# Nanobody variants against a Clostridium DUF1659 protein

The target was a DUF1659 domain-containing protein from Clostridium.

Target sequence: MAVTKSIETASLSIEVQSGTDKAGLPVYTKKTFSSVKTDAAAQNVYDVAEAIKGVMEAKTRDYFINESSSLVNA

Starting nanobody: EVQLLESGGGLVQPGGSLRLSCAASGFTSSFLFSSWVRQAPGKGPEWVSAISDSGGDTDYADSVKGRFTISRDNSKNTLYLQMNSLRAEDTAVYYCRKISLRDYKLTTYRGQGTLVTVSS

The predicted pose of the binder on its target:
Amino acid sequence: MAVTKSIETASLSIEVQSGTDKAGLPVYTKKTFSSVKTDAAAQNVYDVAEAIKGVMEAKTRDYFINESSSLVNA
Amino acid sequence: EVQLLESGGGLVQPGGSLRLSCAASGFTSSFLFSSWVRQAPGKGPEWVSAISDSGGDTDYADSVKGRFTISRDNSKNTLYLQMNSLRAEDTAVYYCRKISLRDYKLTTYRGQGTLVTVSS
């Protein structure tokens, strides 16, 4: 029997500029979108992030795939 | 074919309210993301509000927080923007935009816009 890792959920986060601090530096907030297939190719998720950025016409920083996995000893 | 039709714009006095609608015809139920963007005369486009299809999350530009509410009615395939406490600086053409994803092909949709004029 071996312990295996199984991806259960995946989501996309985009850092979007939400304002500026008192010093005038940009402040970014993560916006998370929970409809990512667990088997999605990274390029496809990146293309979705670019599309969301485009329709928001927002300043962005980094994109993230968030994954949560179970550990199973079968 | 998916077509977006905005409506509900018009002339309103400062402090007034309007509700914008964006009806999708040729609907597929695959919209991933929906937003409102506005463009005032002589200015570039400004993002106003967004709603995710999957998470139900809503978000707003700081300039409209507390005054505008985005919502949708999936049974009518219609996106709404409730605009309260309108000000002259809210005068703009308002566009809805939607993203669909089908077989990893992204398609962006944009309506023709509806004019909102806030003036005494």

All structures and effects on binding described here were computed, not measured.

## The binder's CDR loops

Trial 1 combined S35K in CDR1 with L101Y in CDR3 (numbering is sequential along each chain). The starting design had no reliable pose, so neither original residue had contacts to examine. S35K+L101Y ranked worse. Its placement was just as uncertain, which left no structural explanation and no way to separate the substitutions.

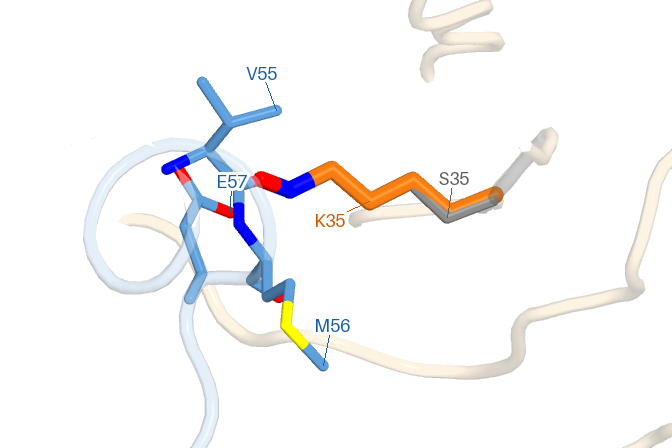
S35K near target V55, M56 and E57, with the old side chain in gray, the new one in orange and target residues in blue. Only one of the repeated predictions is pictured each time, with dashes for its possible hydrogen bonds; the text counts only contacts that most of the models share.

Trial 2 made I99R in CDR3 of the starting design, where the isoleucine's partners were likewise unknown. Predicted binding was reduced. No dependable pose emerged, so a preference for a hydrophobic side chain over a charged one could only be suspected.

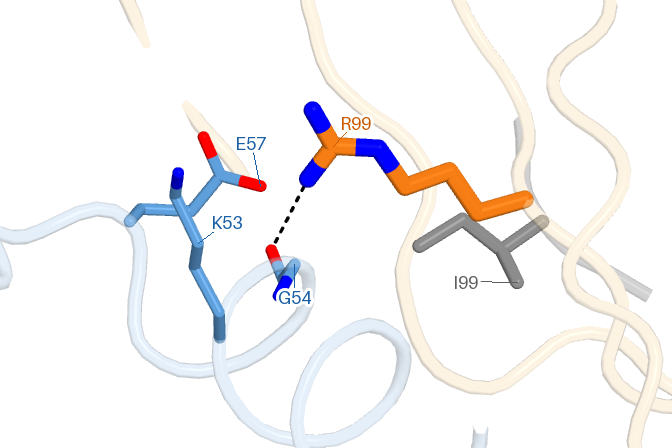
I99R with target K53, G54 and E57.

Trial 3 introduced S52E in CDR2, replacing another residue with no assignable contacts. The modelled interface improved, and this variant became the parent, the design on which subsequent substitutions were made. Binder E52 lay against target F33 and hydrogen-bonded to both the side chain and backbone of target S34. Glutamate's longer reach probably helped fix CDR2 where the target's strand runs into a loop.

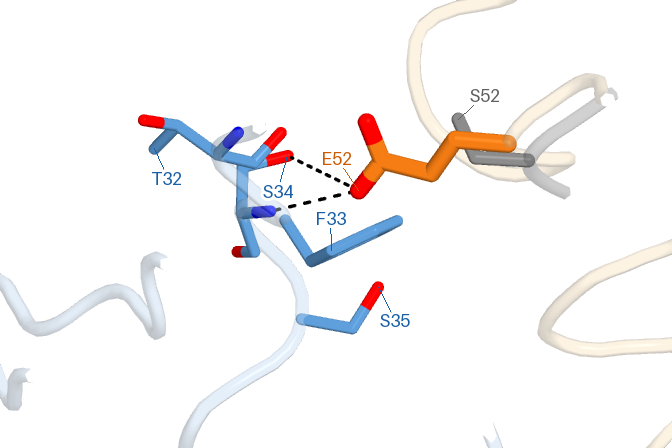
S52E beside target T32, F33, S34 and S35.

Trial 4 tested F33Y+S54D. In the parent, binder F33 in CDR1 sat among target F33, I52, V55 and M56, while binder S54 in CDR2 hydrogen-bonded to target S35. The pair ranked worse, and the pose became uncertain. A hydroxyl may have been unwelcome in that hydrophobic patch, but the new aspartate could equally have been responsible.

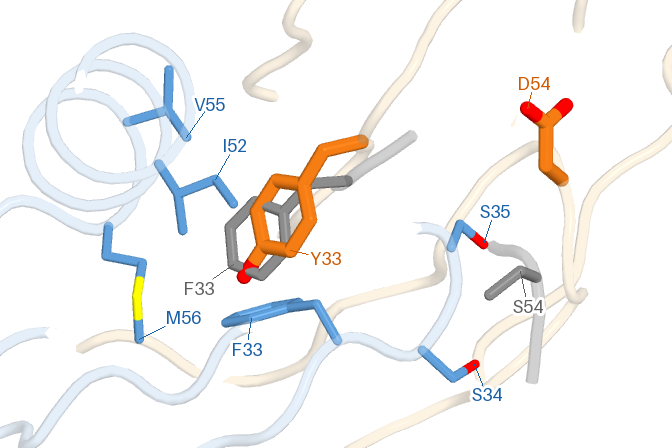
F33Y+S54D with target F33, S34, S35, I52, V55 and M56.

## Along the target's helix

Trial 5 made L106P in CDR3, where the leucine rested on D47, V48 and A51 of the target's helix. Predicted binding was greatly improved, and the substitution joined S52E in the parent. Proline touched the same residues, but nearby binder Y104 gained contact with target K37 and D39, including a hydrogen bond to D39. Binder D59 lost its packing against target K31. Because proline restricts the backbone, it may have held CDR3 in a shape that presented Y104 to the target's loop.

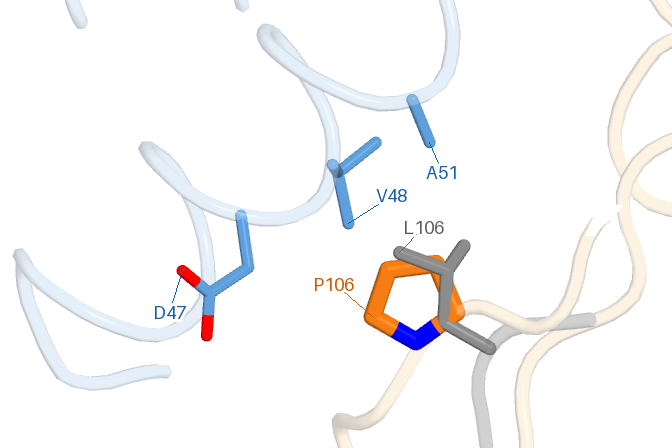
L106P against target D47, V48 and A51.

In trial 6, T108W replaced a CDR3 threonine that touched target A51 and V55. The modelled interface deteriorated sharply, and the binder could no longer be placed reliably. The likeliest reading was that an indole ring needed more room than this spot against the helix offered.

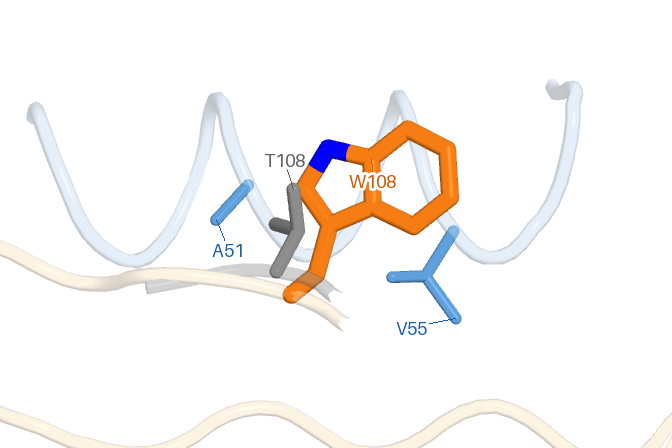
T108W next to target A51 and V55.

Trial 7 made F33E, exchanging the binder ring that contacted target F33, I52, V55 and M56 for an acidic side chain. It ranked far worse, with no trustworthy pose. Burying a carboxylate strips away its water, and these nonpolar neighbors would probably have offered little in return.

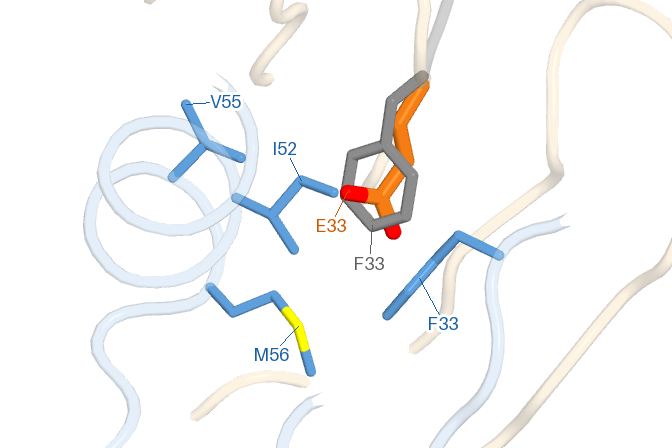
Binder F33E among target F33, I52, V55 and M56.

## Around the end of the helix

Trial 8 tested R97Y in CDR3. The arginine lay against target V55 and E57 and formed a salt bridge with E57, just beyond the helix. Predicted binding was reduced. Tyrosine retained only the V55 contact; binder T108 also lost target V55, while binder S54 gained a hydrogen bond to target S34. Either the missing charge or an awkwardly fitting ring might have mattered, and this trial could not distinguish them.

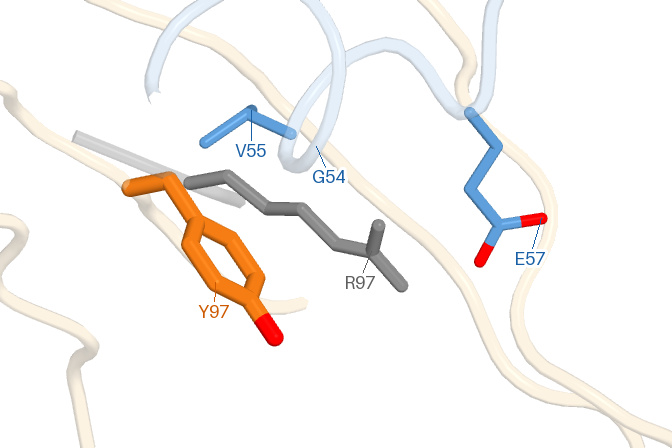
R97Y near target G54, V55 and E57.

Trial 9 returned to the binder phenylalanine nestled against target F33, I52, V55 and M56, this time with F33D. The variant ranked far worse and had no well-defined position on the target. Since aspartate and glutamate fared alike, the cause was probably the exchange of a hydrophobic ring for a charge, whatever the acid's length.

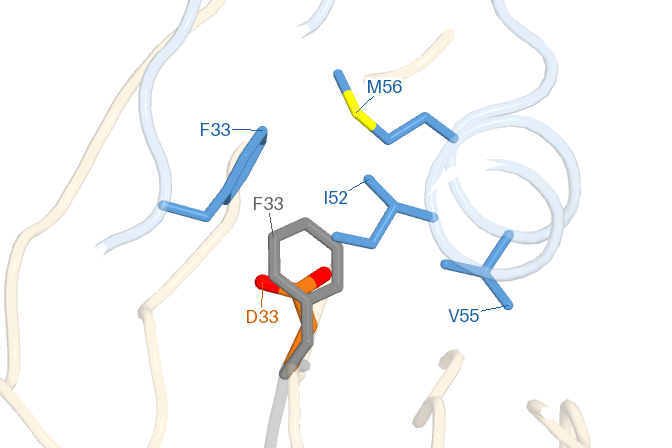
Binder F33D with target F33, I52, V55 and M56.

Trial 10 combined E52A+R97Y. Binder E52 had touched target F33 and hydrogen-bonded to target S34, while binder R97 had contacted target V55 and paired with E57. Predicted binding was greatly reduced. The new residues kept only target F33 and V55, respectively, and the pose shifted. Among other changes, binder P45 left target E57, binder I99 left target V55, and binder L101 reached target V48. R97Y alone had cost less, so the extra damage pointed to E52A, plausibly through its missing hydrogen bonds.

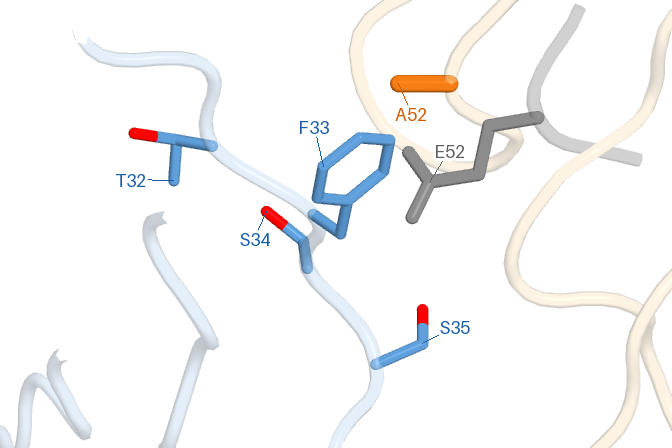
E52A beside target T32, F33, S34 and S35.

Trial 11 made R97N, putting a small, neutral amide in place of the arginine that met target V55 and E57. The modelled interface deteriorated. Asparagine still touched V55 but no longer reached E57. Bulk alone therefore seemed unable to explain the losses at this position, although that did not establish that the salt bridge was required.

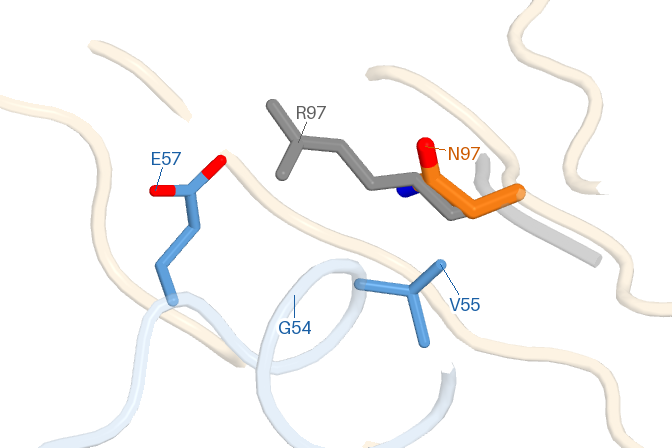
R97N with target G54, V55 and E57.

Trial 12 introduced I99M, at a CDR3 residue that now sat on target A51, I52 and V55. It ranked worse. Methionine kept A51 and I52 but lost V55, and binder Y104 stopped packing against target D39. Gains elsewhere, including a hydrogen bond from binder S35 to the target V55 backbone, did not compensate. Isoleucine's compact, branched shape may have suited the helix better than a flexible chain, consistent also with I99R.

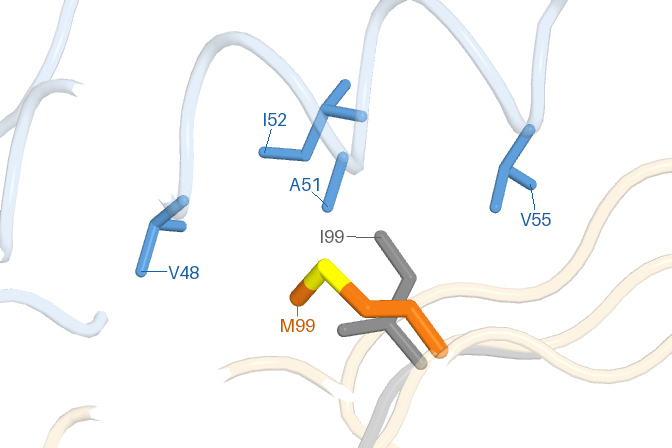
I99M against target V48, A51, I52 and V55.

## The strand, its adjoining loop and the helix tip

Trial 13 tested S35E+S54Q. Binder S35 only grazed target V55 and M56, and binder S54 hydrogen-bonded to target S35. The modelled interface deteriorated severely, leaving no credible pose. A larger, charged residue beside the hydrophobic end of the helix was a plausible cause, but the effect of S54Q could not be separated from it.

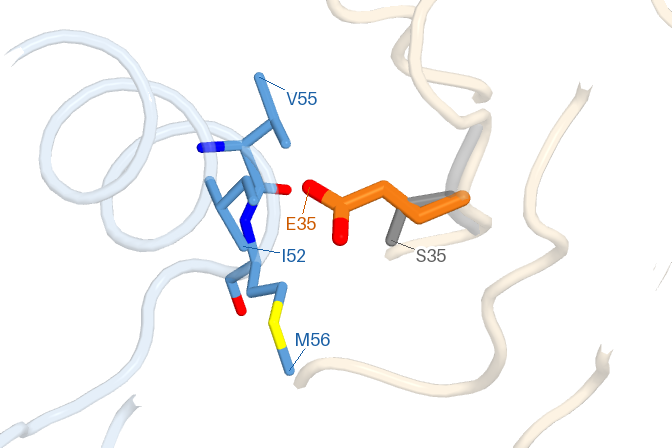
Binder S35E near target I52, V55 and M56.

Trial 14 made S54I+D57Y, both in CDR2. The serine had its hydrogen bond to target S35, whereas the aspartate made only glancing contact with target S34. Predicted binding was improved, and both substitutions passed into the parent. The backbone of binder I54 hydrogen-bonded to target S34, and binder Y57 leaned on target F33. In CDR1, L32 now reached target S35, while binder S35 settled against target V55 and hydrogen-bonded to its backbone. Added aromatic packing and a closer fit of CDR1 may have helped, though neither substitution was tested alone.

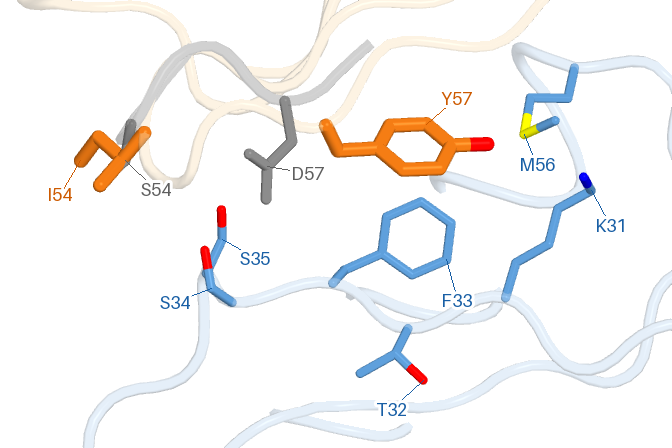
S54I+D57Y with target K31, T32, F33, S34, S35 and M56.

Trial 15 made R97S. In the new parent, the arginine touched target V55 and E57, formed the E57 salt bridge and hydrogen-bonded to the backbone of target G54. Predicted binding was essentially unchanged, and the parent kept its arginine. Serine contacted only V55, while binder Y57 picked up target K31. The salt bridge thus appeared dispensable, at least in this background. The contacts did not explain why serine was tolerated when tyrosine and asparagine, tested on an earlier parent, were not.

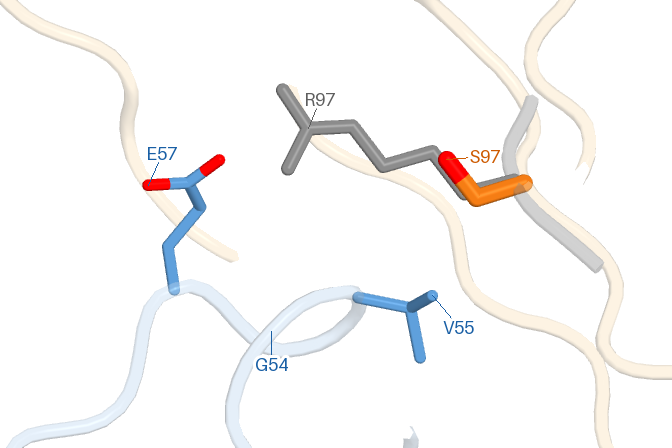
R97S beside target G54, V55 and E57.

In trial 16, S35M replaced the binder serine that sat against target V55 and hydrogen-bonded to its backbone. The variant ranked worse. Methionine reached target I52, V55 and M56, but the hydrogen bond disappeared and binder F33 lost contact with target V55 and M56. New hydrogen bonds from binder R97 and R110 to the target backbone did not offset this. The longer side chain seemed to compete with binder F33 for the same surface.

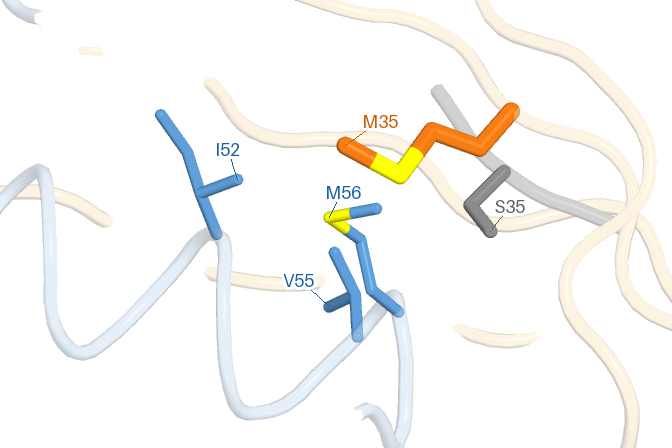
Binder S35M with target I52, V55 and M56.

Trial 17 tested E52M. The glutamate rested on target F33 and by now hydrogen-bonded to the side chains and backbones of target S34 and S35. The modelled interface deteriorated. Methionine preserved the F33 contact without any of those bonds, and binder L32, S35 and R97 also lost interactions. Methionine is roughly glutamate's size, so the comparison suggested that the polar tip mattered as well as the reach.

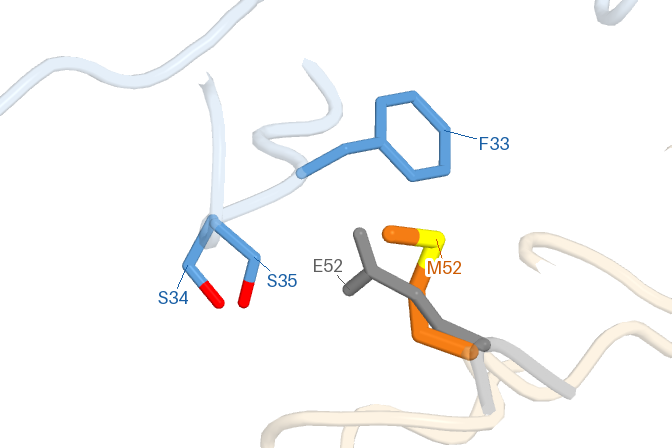
E52M next to target F33, S34 and S35.

Trial 18 made L32N in CDR1, where the leucine touched only target S35. It ranked far worse. Asparagine found no stable partner on the target; binder S35 lost its packing and hydrogen bond with target V55, and binder E52 lost its bond to the target S35 side chain. Binder V37, W47 and L101 gained contacts without rescuing the design. Leucine may have supported the arrangement of CDR1 and CDR2, a larger role than its own contact implied.

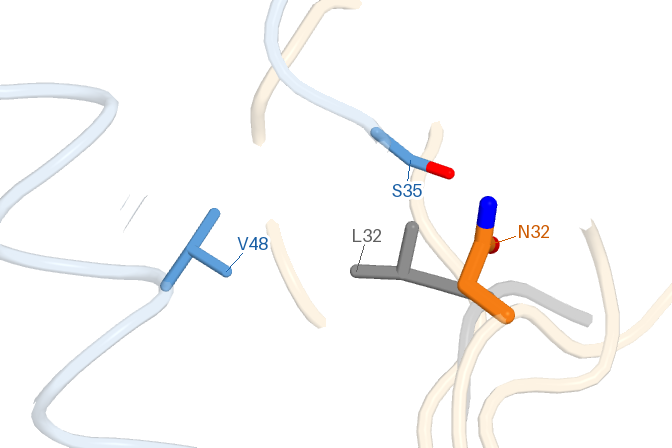
L32N with target S35 and V48.

## The interface as a whole

The best design was the parent established in trial 14, carrying S52E+S54I+D57Y+L106P. It ranked far better than the start, and its interface was predicted with moderate confidence.

Final nanobody: EVQLLESGGGLVQPGGSLRLSCAASGFTSSFLFSSWVRQAPGKGPEWVSAIEDIGGYTDYADSVKGRFTISRDNSKNTLYLQMNSLRAEDTAVYYCRKISLRDYKPTTYRGQGTLVTVSS

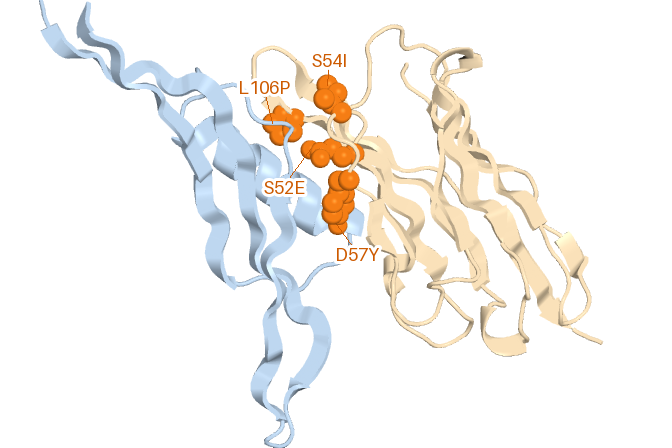
The whole final complex, with the target in pale blue, the binder in pale orange and side chains that differ from the start as orange spheres.

The predictions favored a binder that covered the target's hydrophobic patch with closely fitting side chains: phenylalanine at binder position 33 against target F33, I52, V55 and M56, and branched isoleucine at 99 on the helix. Around these, they favored small residues, serine at 35 and threonine at 108, along with proline at 106, which accompanied closer contact between binder Y104 and the target's loop.

At target S34 and S35, the preference was for a long hydrogen-bond acceptor, glutamate at binder position 52, with leucine retained at 32. Isoleucine at 54 and tyrosine at 57 were favored as a pair. Binder position 97 accepted arginine or serine, so its salt bridge appeared optional.

The changes to avoid in the binder, according to these predictions, were acids at 33, bulky residues at 35 or 108, asparagine at 32, long flexible chains at 99, tyrosine or asparagine at 97, and side chains at 52 that could not hydrogen-bond to the target's loop.